User: The target is a Roadblock/LC7 domain-containing protein from Nocardiopsis: MAAELAELAKRARLASALVCSHDALVLAYTGMDQEHAERSAATFATLFSTAASYSRLLSTGDVERVVLRCADGPMVMLPITSCTCLLAAMPDDQALITGAGACGEFADAVAPLLPQELPRTVGGMRVHRSPVSKEAA

The starting nanobody is: QVKLQESGGGLVQPGGSLRLSCASSVPVRTHLRFGWYRQAPGKQRELVAGILRSGSTKYADSVKGRFTISRDDAKNTVFLQMNSLTTEDTAVYYCNAIAYRGSRLVHYWGQGTQVTVSS

Here is the predicted structure of the unmutated complex.
Amino acid sequence: MAAELAELAKRARLASALVCSHDALVLAYTGMDQEHAERSAATFATLFSTAASYSRLLSTGDVERVVLRCADGPMVMLPITSCTCLLAAMPDDQALITGAGACGEFADAVAPLLPQELPRTVGGMRVHRSPVSKEAA
Amino acid sequence: QVKLQESGGGLVQPGGSLRLSCASSVPVRTHLRFGWYRQAPGKQRELVAGILRSGSTKYADSVKGRFTISRDDAKNTVFLQMNSLTTEDTAVYYCNAIAYRGSRLVHYWGQGTQVTVSS
């Protein structure tokens, strides 16, 4: 995933990009260090959850995209699957105009290979049981 | 333009194996994603297996553990090894590639190869 994300960033002129899950797991990043990626994932998970709640309140359907127009460059967030997102920061509004579509195409292309749902125990450790000789507790 | 040509389909008994090949007219390492899709009569086309340029793979639940996608960069070919075949695997199988053209991603499709699993 990291190599694919780095190529998107090059081709779409992204300053940085991040793929993460709704429970803030970092799946891939480029243009930032790991600590920054982890903090960004947590913040964006909250932001996407809030946007989804607001859309449900207003009955406007699924959130397809969130765009932040900031003084030092825009950012776009868009879902990849029901539980994963792409976050991209652009250096300027021109990169947003040409890059937002490329980000959407990337999300569609990689969606089949990303988690389609979070594990049942999202708030805790996921439990896997072996089918061999092990008694379930 | 990327051209894809599938081969290796045919008739096989239940429990048998087939290996599908997809030859690409350009280096396979340059594609973002390869996928094998299938379409049975009266059903929608579904992704069976995918492989990213990085080598990460994903399988449909119905084929997991039985099918293996792989690629050979030297031969510019992507493979689908299909083991323990059942009649439910009968379909036309399509090779799919996703590659950049400039800043945009483009899908390319092969013409398909028939796989028939019957006694």

Where does it sit?

Advisor: Its CDR loops meet two helical stretches of the target, one carrying E4, E7 and R11, the other E105 and the hydrophobic F106, A109, P112 and L113. Numbering is sequential along each chain, not an antibody scheme. All structures and binding effects are computed rather than measured, and may be mistaken.

User: What do Y to K at position 100 and G to Q at 102 do in CDR3?

Advisor: They are predicted to weaken binding greatly. In the start, our current lead, Y100 rests against target E7 and R11, and the G102 backbone hydrogen-bonds to that arginine. The variant has no reliable pose, so the cost of losing the ring or glycine's flexibility is only an inference.

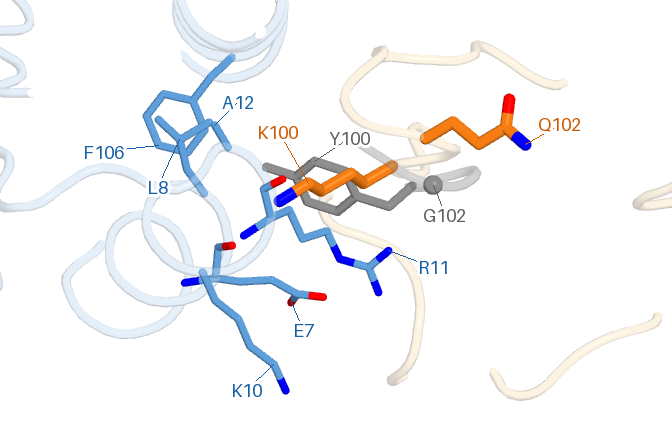
Y to K at 100 and G to Q at 102 on the earlier pose, with old side chains gray, new ones orange and target residues, including E7 and R11, blue. These views use one predicted model apiece and draw its polar contacts as dashes; the text follows the consensus of the predictions, so the two can differ.

User: And acids there, Y to E at position 100 and G to D at 102?

Advisor: That pair is computed to be strongly unfavorable. Acids might seem suited to target R11, but no dependable placement emerges. Opposite charge apparently cannot replace the original packing and backbone fit.

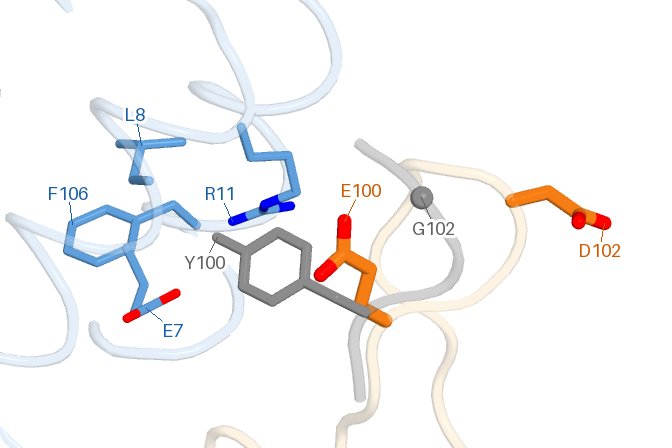
Y to E at 100 and G to D at 102, with target E7 and R11.

User: How about I to T at position 51 and S to G at 54 in CDR2, with G to L at 102?

Advisor: Predicted binding weakens sharply, leaving the pose uncertain. Binder I51 only grazes target L113, but S54 hydrogen-bonds to target M1 and E4, and glycine lacks its hydroxyl. Either that loss or the disturbance to CDR3 could be responsible.

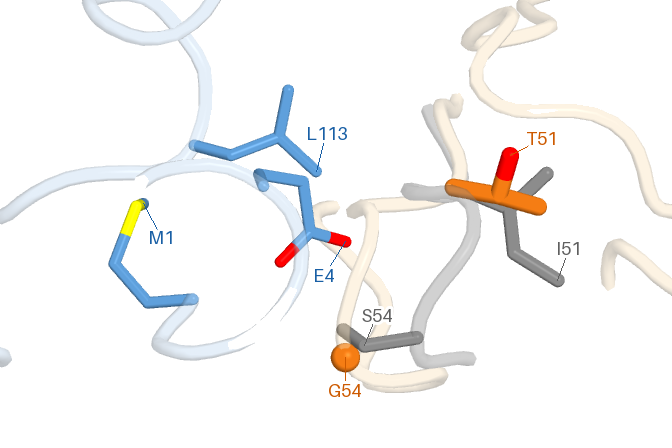
S to G at 54 and I to T at 51 on the earlier pose, with target M1, E4 and L113.

User: What of L to V at position 52 in CDR2 and L to K at 105 in CDR3?

Advisor: These are computed to be highly unfavorable. Binder L52 lies against target E4 and L113, and binder L105 against target E105 and F106. The new contacts are unresolved, but shortening one leucine and giving the other site a charge probably undermines nonpolar packing.

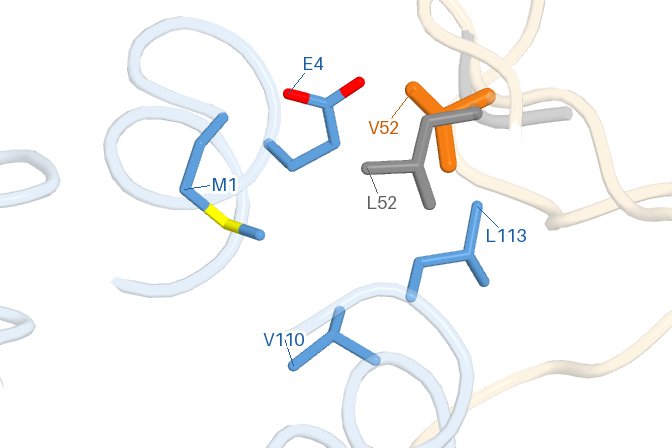
L to V at 52 on the earlier pose, with target E4 and L113.

User: Suppose CDR3 takes Y to Q at position 100, G to I at 102 and R to N at 104?

Advisor: The variant is predicted to weaken binding severely and cannot be placed reliably. It gives up the ring beside target R11 and binder R104's salt bridge to target E105, while branched isoleucine may restrict the loop. Their shares cannot be separated.

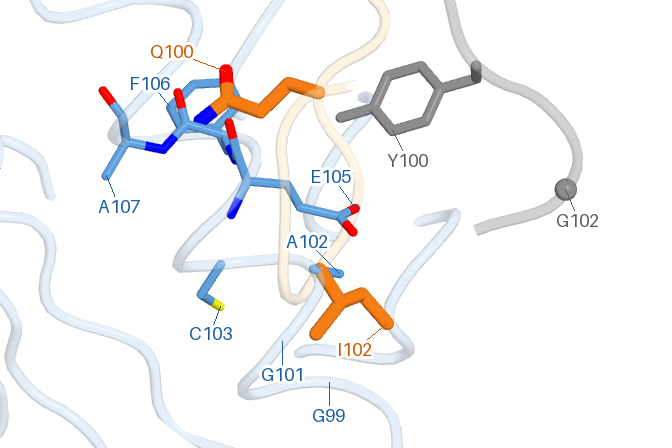
Y to Q at 100 and G to I at 102 on the earlier pose, with target E105 and F106.

User: What about S to E at position 54, S to H at 103 and R to N at 104?

Advisor: The computed effect is very unfavorable, with no settled pose. Binder S103 has little contact to lose. More plausibly, glutamate at 54 repels target E4, serine's hydrogen-bond partner, while asparagine drops the salt bridge to target E105.

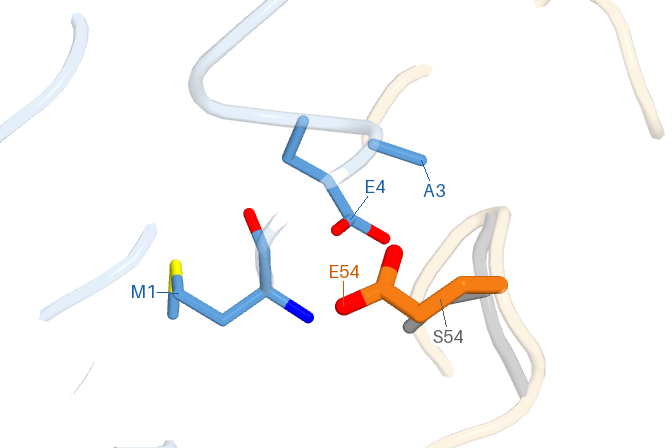
S to E at 54 on the earlier pose, with target M1, A3 and E4.

User: In CDR1, what follows from L to R at position 32 and R to F at 33?

Advisor: A large weakening of binding is predicted. Binder L32 contacts target E4 and F106, and binder R33 hydrogen-bonds to the backbone of target A109. No trustworthy pose remains, but arginine would bring charge to a partly nonpolar spot, and a phenyl ring cannot donate that bond.

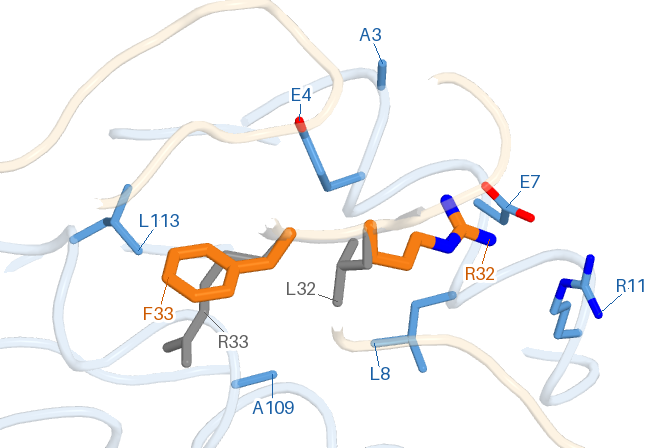
L to R at 32 and R to F at 33 on the earlier pose, with target E4, A109 and L113.

User: And G to D at position 50, L to R at 52 and G to N at 102?

Advisor: Together they are computed to be strongly unfavorable, so the start remains the current lead. Binder G50 skims target L113 and binder L52 packs against it. Two charges probably suit that leucine poorly, though the placement is uncertain and CDR3 changes too.

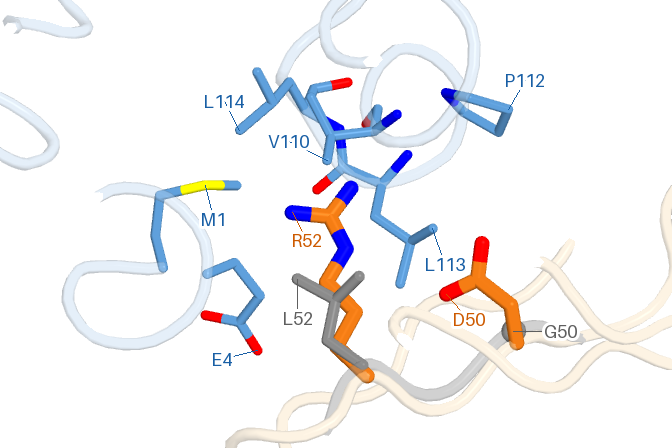
L to R at 52 and G to D at 50 on the earlier pose, with target E4 and L113.

User: What do K to G at position 58 in CDR2 and S to P at 103 in CDR3 give?

Advisor: They are predicted to strengthen binding greatly, and this variant becomes the current lead. Binder K58 leans on target P112 and L113, whereas glycine hardly reaches them, and framework K64 gains contact with target S130. Proline, like serine, only brushes target R11 and A102. Removing lysine may relieve crowding and proline may steady CDR3, but neither edit is isolated.

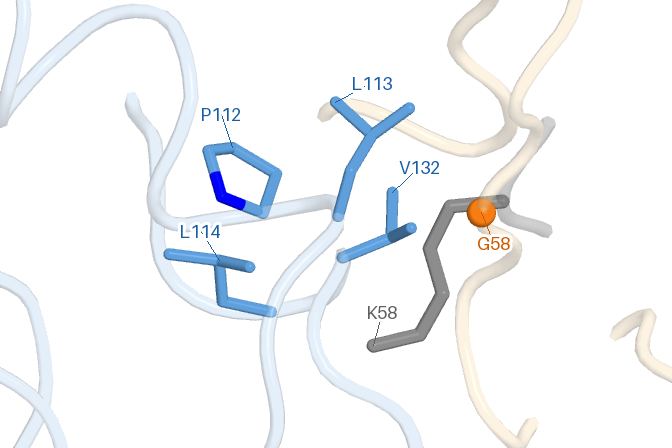
K to G at 58, with target P112, L113 and V132.

User: From there, what about G to R at position 58 and G to R at 102?

Advisor: Modelled binding is far weaker, without a credible pose. Arginine returns a long cation to the neighborhood of target P112 and L113, and adds another where the binder backbone meets target R11. Crowding and repulsion are plausible causes.

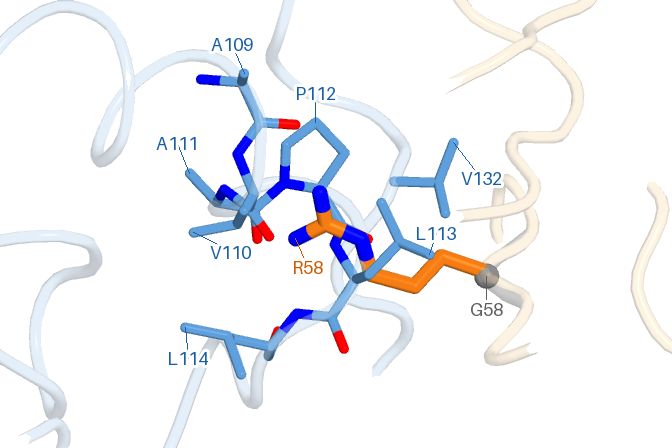
G to R at 58 on the earlier pose, with target P112 and L113.

User: How do R to T at position 53 in CDR2 and R to H at 104 fare?

Advisor: They are computed to be favorable, and both join the current lead. Threonine loses the salt bridge to target E7 but keeps the backbone hydrogen bond to target E4 and adds packing there. Histidine stays against target E105, exchanging a salt bridge for a hydrogen bond. Framework Y37 loses contact with target A137. Compact polar groups may fit these acids well enough to make the salt bridges dispensable.

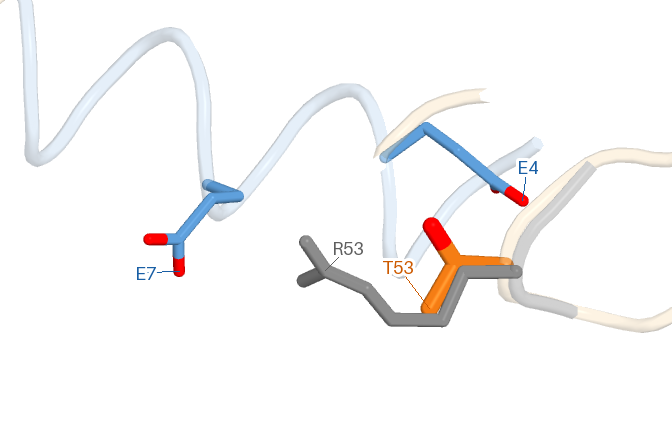
R to T at 53, with target E4 and E7.

User: What about S to M at position 54, S to M at 56 and Y to W at 100?

Advisor: This set is predicted to strengthen binding and is carried forward. Binder M54 trades serine's side-chain hydrogen bond for packing on target A3 and E4, keeping its backbone bond. Nearby M56 settles against target M1 and L113, which serine scarcely reaches. Binder W100 retains target E7 and R11 and adds L8 and F106. Elsewhere, binder L52 gains target V110, and binder P103 gains target R11 and A12. Broader nonpolar coverage probably explains the joint benefit.

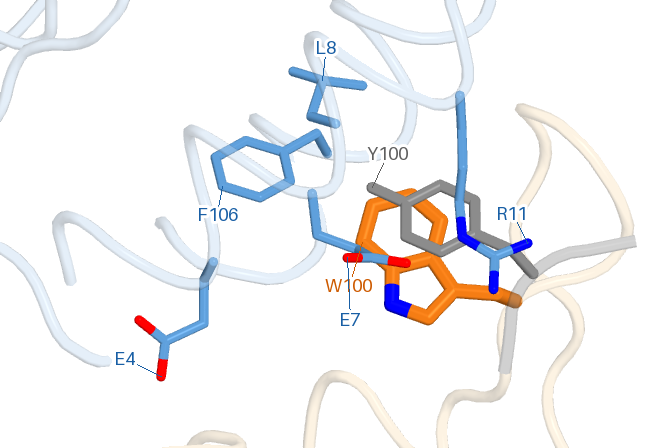
Y to W at 100, with target E7, L8, R11 and F106.

User: And T to S at position 53 with W to F at 100?

Advisor: Predicted binding is about unchanged, so the current lead stays. Serine replaces packing on target E4 with another hydrogen bond. Phenylalanine keeps target E7, L8 and R11 but misses F106. The pose shifts, and binder I98 loses target A109. Gains and losses may cancel.

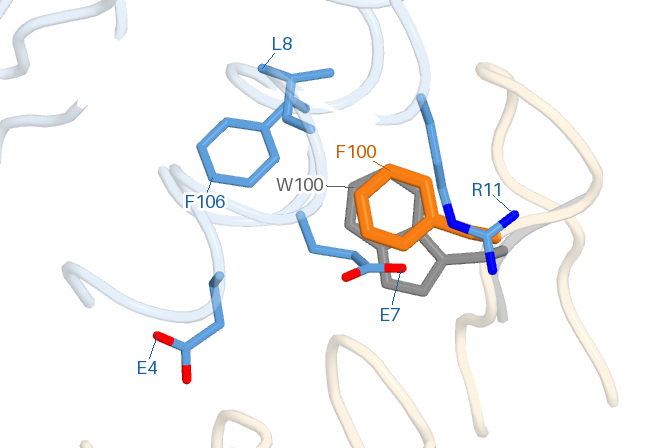
W to F at 100, with target L8, R11 and F106.

User: What happens with I to T at position 51 and Y to R at 59, both in CDR2?

Advisor: The pair is computed to be roughly neutral and is not kept. Either residue at 51 only grazes target L113, and position 59 swaps a glancing contact with target P131 for one with V132. Both sites seem peripheral, suggesting that the earlier variant containing T51 suffers from its other edits.

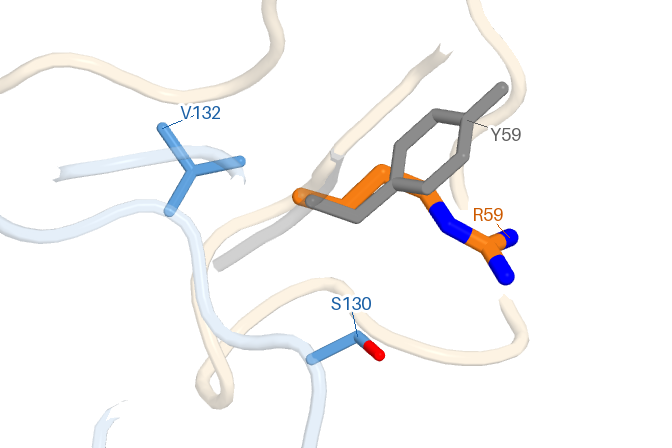
Y to R at 59, with target S130 and V132.

User: How about T to S at position 53, W to Y at 100 and R to G at 101?

Advisor: These are predicted to weaken binding. Serine again adds a hydrogen bond to target E4, but tyrosine loses target L8 and F106, and binder G102 and P103 lose their hold on target R11. Neither residue at 101 makes steady contact. Since S53 also appears in a neutral variant, reduced ring packing or a looser CDR3 is the likelier cause.

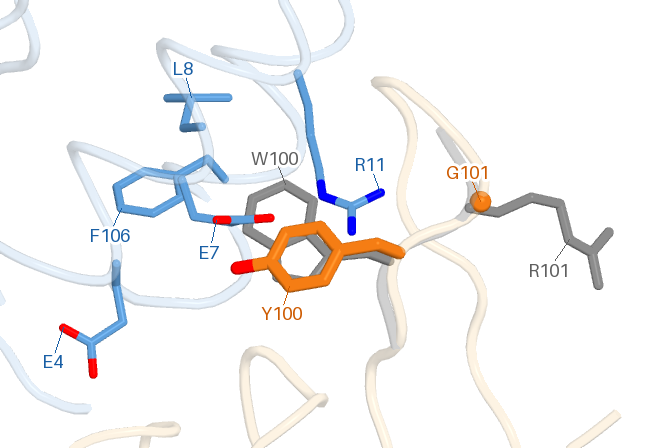
W to Y at 100 and R to G at 101, with target L8, R11 and F106.

User: And L to V at position 32, G to S at 58 and I to W at 98 in CDR3?

Advisor: The combination is computed to be very unfavorable, and its pose is unresolved. Valine may fall short of leucine's partners, target E4 and F106. Tryptophan may overfill isoleucine's place against target A109, while serine adds a side chain near target L113.

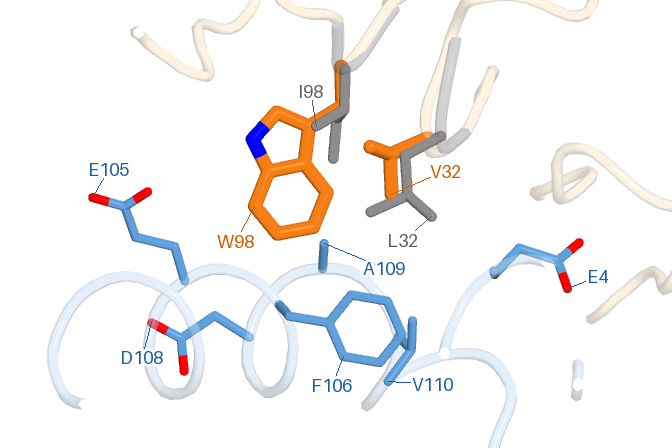
L to V at 32 and I to W at 98 on the earlier pose, with target E4, F106 and A109.

User: Which design comes out best?

Advisor: The current lead, carrying T53, M54, M56, G58, W100, P103 and H104, has a confidently modelled interface and is predicted to bind far better than the start: QVKLQESGGGLVQPGGSLRLSCASSVPVRTHLRFGWYRQAPGKQRELVAGILTMGMTGYADSVKGRFTISRDDAKNTVFLQMNSLTTEDTAVYYCNAIAWRGPHLVHYWGQGTQVTVSS

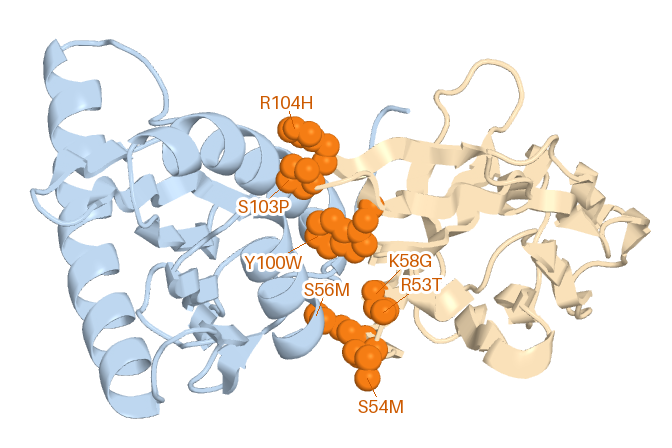
The whole final complex, with the target pale blue, the binder pale orange and side chains that differ from the start as orange spheres.

User: What does this target want from a binder?

Advisor: The predictions favor broad nonpolar packing around backbone hydrogen bonds. In CDR3, that means tryptophan, or perhaps phenylalanine, at 100 reaching target L8, G102 and P103 beside target R11, and H104 and L105 against target E105. In CDR2, they favor L52 and M56 over target L113, a small polar residue at 53 and methionine at 54 beside target E4, and glycine at 58. Binder L32, R33 and I98 are best retained around target F106 and A109.

They disfavor replacing binder G102, losing the ring at 100, shortening or charging the contacting leucines, and placing an acid beside target E4. Every variant combines edits, so each single-position preference remains an inference.